# Substitutions in a minibinder against an archaeal GIY-YIG nuclease family protein

The surface this binder covers is part strand and part helix. The strands expose isoleucines and a phenylalanine among positively charged side chains, while a helix presents a tryptophan, a tyrosine and several lysines. This surface belongs to an archaeal GIY-YIG nuclease family protein, possibly represented here by a single domain.

Target sequence: MSEKKQKVERNYFRYTLKRGNKIVYFGITNNLKRRVSEHKQVGLKFTSMSKIGPAVSRQSALNWERSSKKKYKKSHKGELPEYSNR

Starting binder, 94 residues: EEEEEEEDEYTLDEEEAEELEAFLREEFAGEFDEDDLEWFISAVQILFEDGYAMNEEMMRNFAEMFAGEEGAEAVIRMMERAKEFIAEFRARRA

A model of the two together, with the target as the first chain:
Amino acid sequence: MSEKKQKVERNYFRYTLKRGNKIVYFGITNNLKRRVSEHKQVGLKFTSMSKIGPAVSRQSALNWERSSKKKYKKSHKGELPEYSNR
Amino acid sequence: EEEEEEEDEYTLDEEEAEELEAFLREEFAGEFDEDDLEWFISAVQILFEDGYAMNEEMMRNFAEMFAGEEGAEAVIRMMERAKEFIAEFRARRA
Repeated sequence: MSEKKQKVERNYFRYTLKRGNKIVYFGITNNLKRRVSEHKQVGLKFTSMSKIGPAVSRQSALNWERSSKKKYKKSHKGELPEYSNR
Repeated sequence: EEEEEEEDEYTLDEEEAEELEAFLREEFAGEFDEDDLEWFISAVQILFEDGYAMNEEMMRNFAEMFAGEEGAEAVIRMMERAKEFIAEFRARRA
């Protein structure tokens, strides 16, 4: 037990974008409101954004995003959500 | 009101979401590999966030879309335990 635990900032949110009941994007951000605006600016079409659980560290969010794409493909015939290839 | 957080039956606060994840990880340890377990727990958290936790048809439809037919059964079992855990957790805090 030699590792020194430092307080890791938990200011990242995991989220999905949906169009109706269909997931069209997985993402992470440290600012949900700004990210929604950015998505709208680039023209993504979605009806809602859903936050997933509590805020987490940036590294945890990145790991989740990578893992979620693999798992999504596993249950969707190898496809990613419509906007997730960016 | 001490916290301006919510009135929201479907939304968990940060402590609840964190404790729920720990409970599910321990309760279902050994039944799934770590990647599947993390995936199913994410589905559970989304179900609470979206308000599907109280609608079995919506819950089942989402679970199948998110995790596939096989994964949906796991998510549904986890949701049953999750609802019990959250109810007990909130009752202790009341």

The binder's second helix supplies most of the interface, supported by its first and third. Each step alters the best design so far, the incumbent, and is compared with it. All structures and binding effects are computed estimates, untested by experiment.

## Step 1: D to Y at position 8

If D becomes Y at position 8, the binder is predicted to bind about equally well. Neither side chain makes a lasting target contact from this loop, and the starting design remains the incumbent.

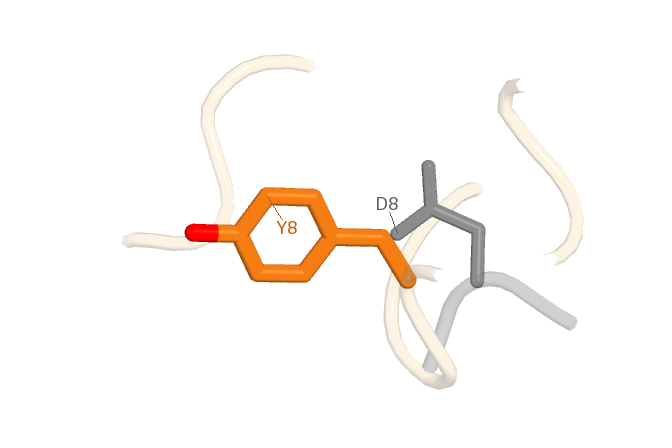
D to Y at position 8, old binder overlaid on the new pose, with the old side chain gray, the new orange, and no target residue (otherwise blue) near enough to draw. In every panel, a dashed line is a polar contact in that particular model; the description keeps to bonds found in a majority of the models.

## Step 2: W to Y at position 39

The short version for W to Y at position 39: better predicted binding. In the second helix, tryptophan rests against target F26, S68, K71 and Y72. Tyrosine keeps S68 and K71, while binder F66 now reaches target F26. The smaller ring may let its neighbors settle more closely. The substitution is carried forward.

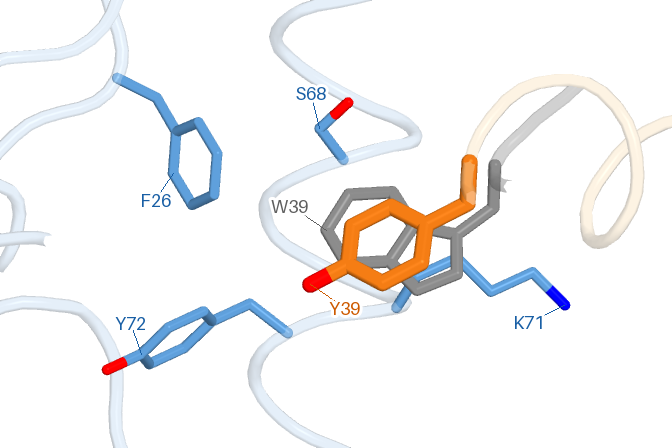
W to Y at position 39, with target F26, S68, K71 and Y72.

## Step 3: I to E at position 46

Modelled with the target, the variant with I to E at position 46 seems a far weaker binder. This second-helix isoleucine lies against target I52, and with glutamate no reliable binding arrangement emerges. Burying a charge against a hydrophobic side chain is probably too costly, so isoleucine stays.

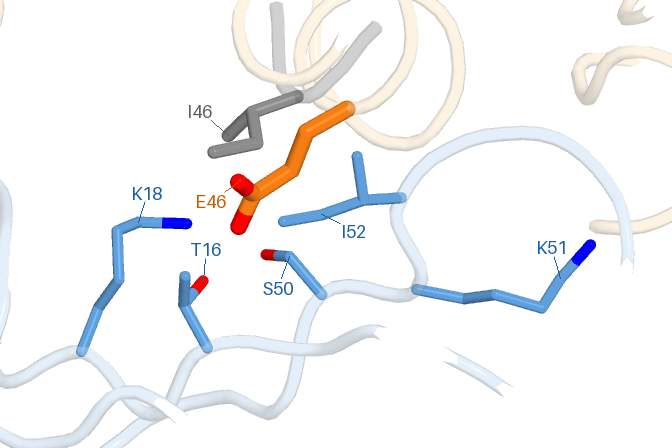
I to E at position 46, overlaid on the earlier pose, with target T16, K18, S50, K51 and I52.

## Step 4: D to E at position 35

If D becomes E at position 35, binding is expected to improve. Aspartate, early in the second helix, simply touches target K71. Glutamate forms salt bridges with target K70 and K71 and touches S67, which also gains a hydrogen bond from binder E38. The extra methylene plausibly brings the charge within reach of the lysines. This becomes the incumbent.

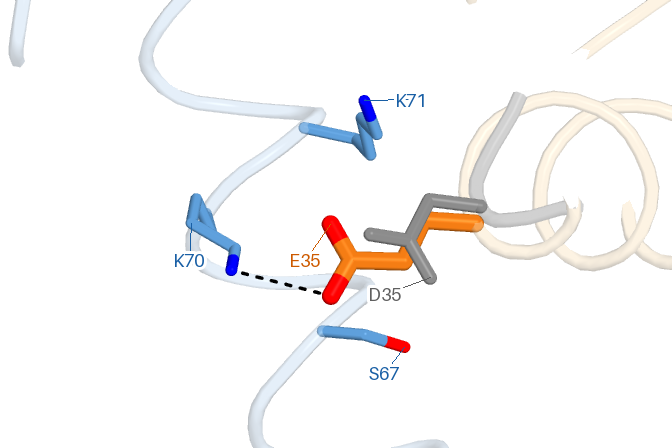
D to E at position 35, with target S67, K70 and K71.

## Step 5: E to L at position 9

The short version for E to L at position 9: little predicted change. This loop residue has no persistent target contact, whether charged or hydrophobic, and the incumbent stands.

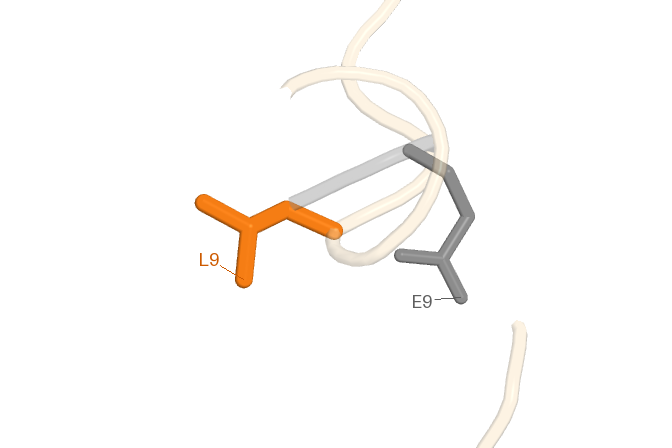
E to L at position 9, with no target residue near enough to draw.

## Step 6: E to H at position 49 and D to K at position 50

The variant with E to H at position 49 and D to K at position 50 is modelled as a far weaker binder. In the second helix, E49 lies against target S50 and K51, while D50 forms a salt bridge with target K18 and a hydrogen bond with S50. The variant cannot be placed with confidence. Losing both acids and adding a positive charge beside lysines is a likely cause, though this step cannot divide the blame. Neither is kept.

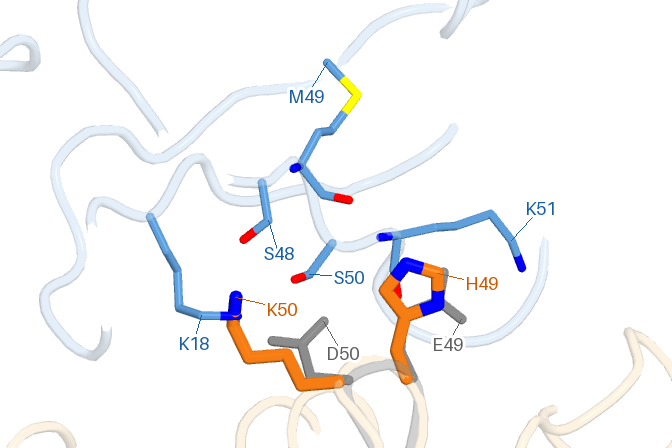
E to H at position 49 and D to K at position 50, overlaid on the earlier pose, with target K18, S50 and K51.

## Step 7: D to R at position 36 and Y to W at position 52

If D becomes R at position 36 and Y becomes W at position 52, predicted binding is far worse. Both sit in the second helix, where D36 forms a salt bridge with target K71 and Y52 only grazes target K18, G20 and N21. The variant finds no dependable fit. Arginine may repel the lysine, but the bulkier tryptophan could also contribute. Both are dropped.

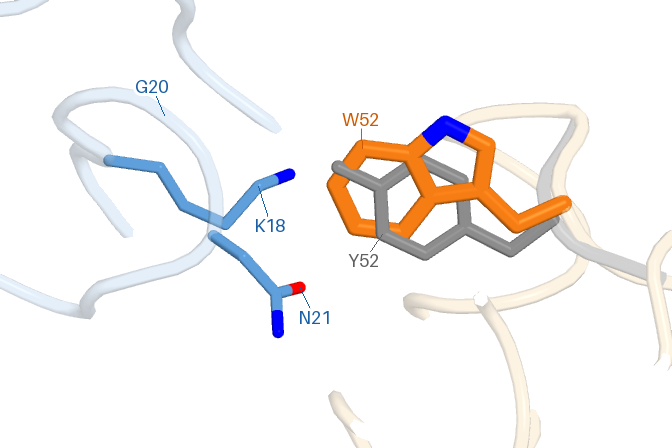
Y to W at position 52, overlaid on the earlier pose, with target K18, G20 and N21.

## Step 8: E to Q at position 49

The short version for E to Q at position 49: far worse predicted binding. Glutamate rests on target S50 and K51, whereas glutamine leaves the binder's placement uncertain. Their shapes are similar, so the negative charge probably matters, even though E49 shows no salt bridge. Glutamate stays.

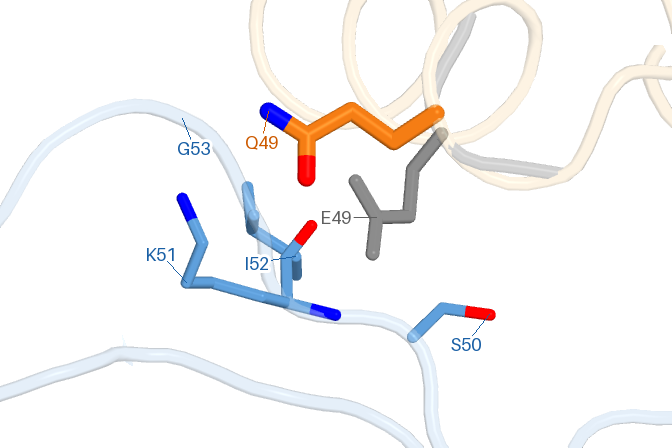
E to Q at position 49, overlaid on the earlier pose, with target S50, K51, I52 and G53.

## Step 9: S to I at position 42

Modelled with the target, the variant with S to I at position 42 appears far weaker. Serine, midway along the second helix, hydrogen-bonds to target W64. Isoleucine removes the hydroxyl and adds bulk, either of which could explain why no convincing complex forms. The incumbent holds.

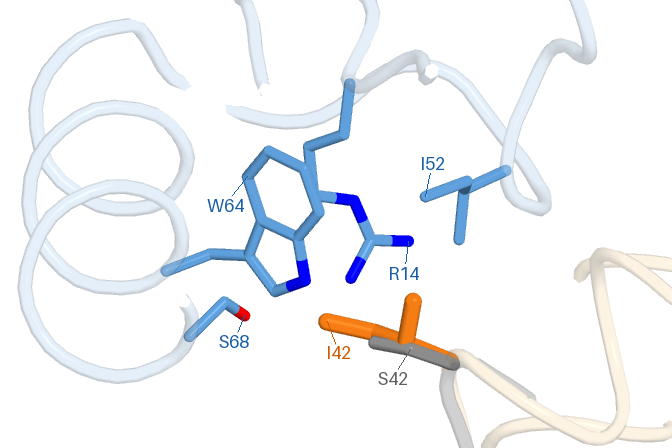
S to I at position 42, overlaid on the earlier pose, with target R14, I52, W64 and S68.

## Step 10: Y to D at position 39 and S to T at position 42

If Y becomes D at position 39 and S becomes T at position 42, binding is expected to be far worse. In the incumbent, Y39 lies against target S68 and K71, and S42 bonds to target W64. The variant has no trustworthy placement. Threonine retains a hydroxyl, so trading a ring for a small acid is the more suspect change, but this step alone cannot separate them. Neither is kept.

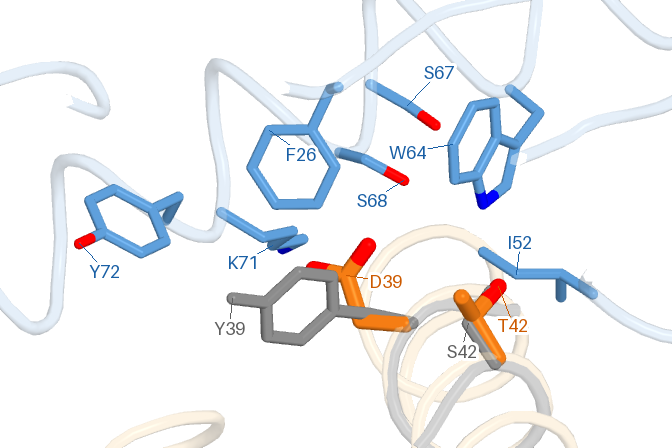
Y to D at position 39 and S to T at position 42, overlaid on the earlier pose, with target W64, S68, K71 and Y72.

## Step 11: D to Y at position 8 and Q to F at position 45

The short version for D to Y at position 8 with Q to F at position 45: better predicted binding. Binder Y8 has no lasting target contact. In the second helix, F45 covers target I52 and G53 as glutamine does, but its ring plausibly suits this nonpolar patch better. Since the position 8 substitution alone changes little in step 1, phenylalanine is the likelier cause.

Elsewhere, binder I46 gains contact with target T16 and S50, and binder F66 gains a backbone hydrogen bond to target S75. Binder E35 and E38 let go of target S67, and binder D50 loses its hydrogen bond to target S50. Both substitutions are carried forward.

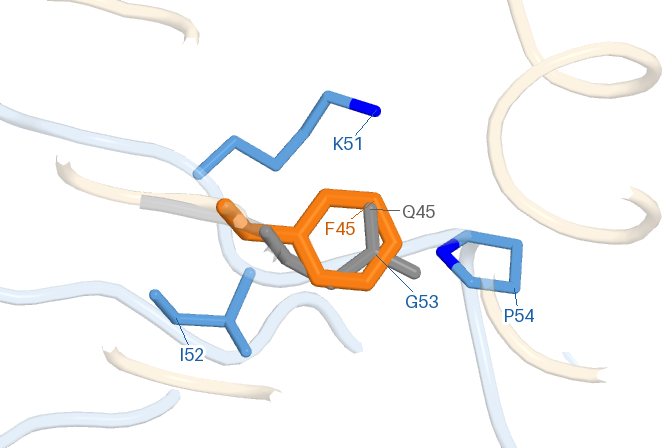
Q to F at position 45, with target K51, I52, G53 and P54.

## Step 12: A to D at position 17

The variant with A to D at position 17 is modelled as a far weaker binder. This first-helix alanine sits against target G53 and P54, and aspartate yields no reliable complex. Such a close approach probably cannot accommodate a larger, charged group. Alanine stays.

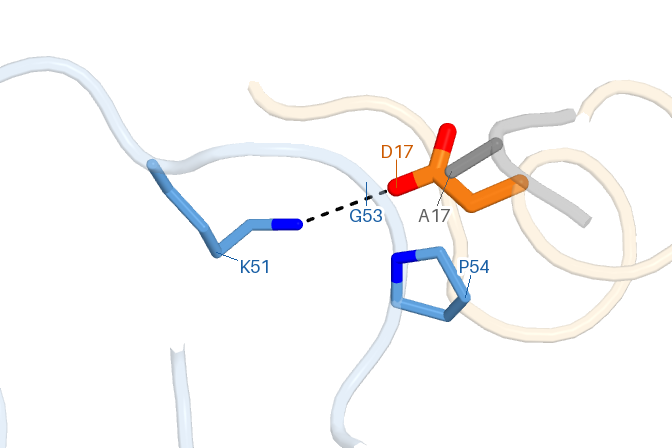
A to D at position 17, with target K51, G53 and P54.

## Step 13: E to P at position 4 and E to Y at position 7

If E becomes P at position 4 and E becomes Y at position 7, predicted binding is about the same. Neither loop glutamate steadily contacts the target, nor does the proline. Binder Y7 reaches target V36, while binder M65 loses target K22. The incumbent is unchanged.

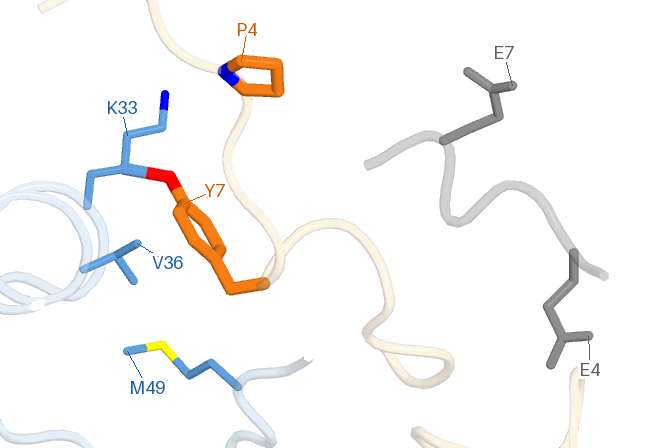
E to P at position 4 and E to Y at position 7, old binder overlaid on the new pose, with target K33, V36 and M49.

## Step 14: S to T at position 42

The short version for S to T at position 42: little predicted change. Threonine keeps the hydrogen bond to target W64 and adds contact with target I52, although binder F66 loses its bond to target S75. This supports a role for the hydroxyl and points toward position 39 as the trouble in step 10. Serine is retained.

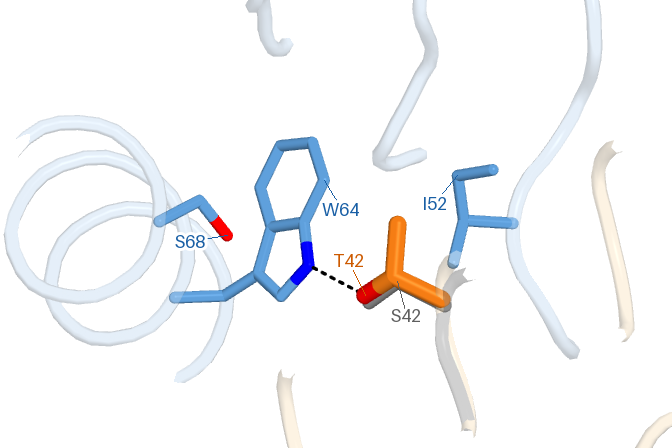
S to T at position 42, with target I52, W64 and S68.

## Step 15: E to W at position 21

Modelled with the target, the variant with E to W at position 21 seems to bind about as well. The first helix trades a salt bridge with target R14 for ring contacts with target R14, I52, G53 and P54. Gain and loss may cancel, and glutamate stays.

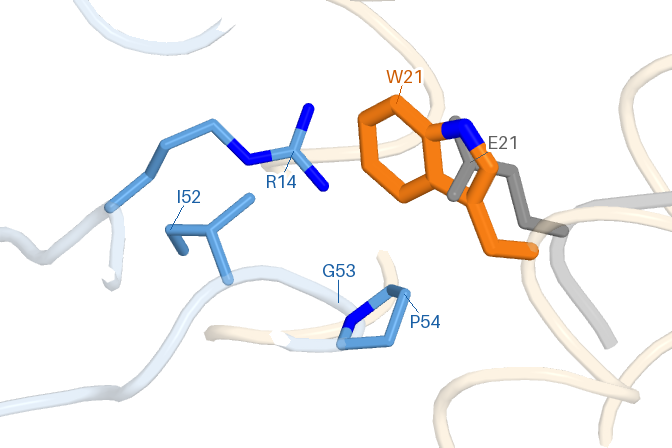
E to W at position 21, with target R14, I52, G53 and P54.

## Step 16: E to L at position 49

If E becomes L at position 49, predicted binding is far worse. The incumbent's glutamate touches only target S50, yet the leucine variant cannot be placed reliably and is dropped. That contact alone does not explain the loss, but longer-range attraction to nearby lysines might.

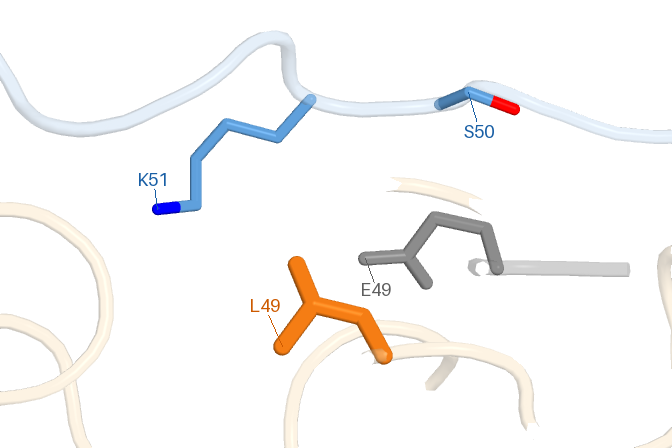
E to L at position 49, overlaid on the earlier pose, with target S50 and K51.

## Step 17: G to E at position 71

The short version for G to E at position 71: about the same predicted binding. Glycine in the fourth helix has no stable target contact, while glutamate forms a salt bridge with target K71. That lysine already pairs with binder D36, so another partner may add little. Binder F66 also loses its bond to target S75. Glycine is retained.

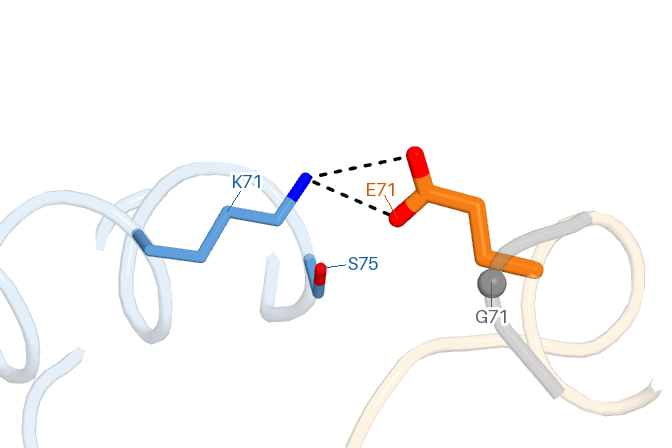
G to E at position 71, with target K71 and S75.

## The resulting design

The best design is the incumbent from step 11: EEEEEEEYEYTLDEEEAEELEAFLREEFAGEFDEEDLEYFISAVFILFEDGYAMNEEMMRNFAEMFAGEEGAEAVIRMMERAKEFIAEFRARRA

It carries D to Y at position 8, D to E at position 35, W to Y at position 39 and Q to F at position 45. It is predicted to bind far better than the starting design, with a confidently modelled interface.

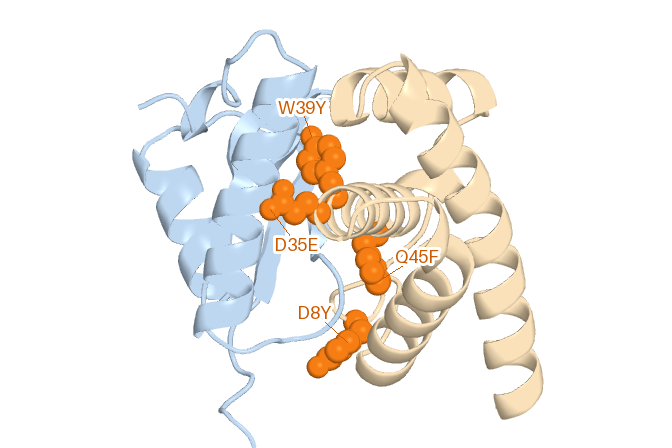
The final complex, with the target pale blue, the binder pale orange and the substituted side chains as orange spheres.

## What this target wants from a binder

The predictions favor a nonpolar center: binder F45 and I46 over target I52, a small A17 against target G53 and P54, and binder F62 and F66, never varied here, on target I23. Facing the target's helix, they favor tyrosine over tryptophan at position 39, and serine or threonine at position 42 to hydrogen-bond with target W64.

Around this center they favor acids. Position 49 prefers glutamate to every alternative tried. Position 35 prefers glutamate to aspartate, although its salt bridges do not persist in the final model. Binder D36 and D50 pair with target K71 and K18, but neither is varied alone.

The predictions argue against an acid at position 17 or 46, a bulky side chain without a hydroxyl at 42, loss of the charge at 49 and, less certainly, aspartate at 39 or positive charges at 36 and 50. Extra contacts from position 7, 21 or 71 bring no clear predicted gain.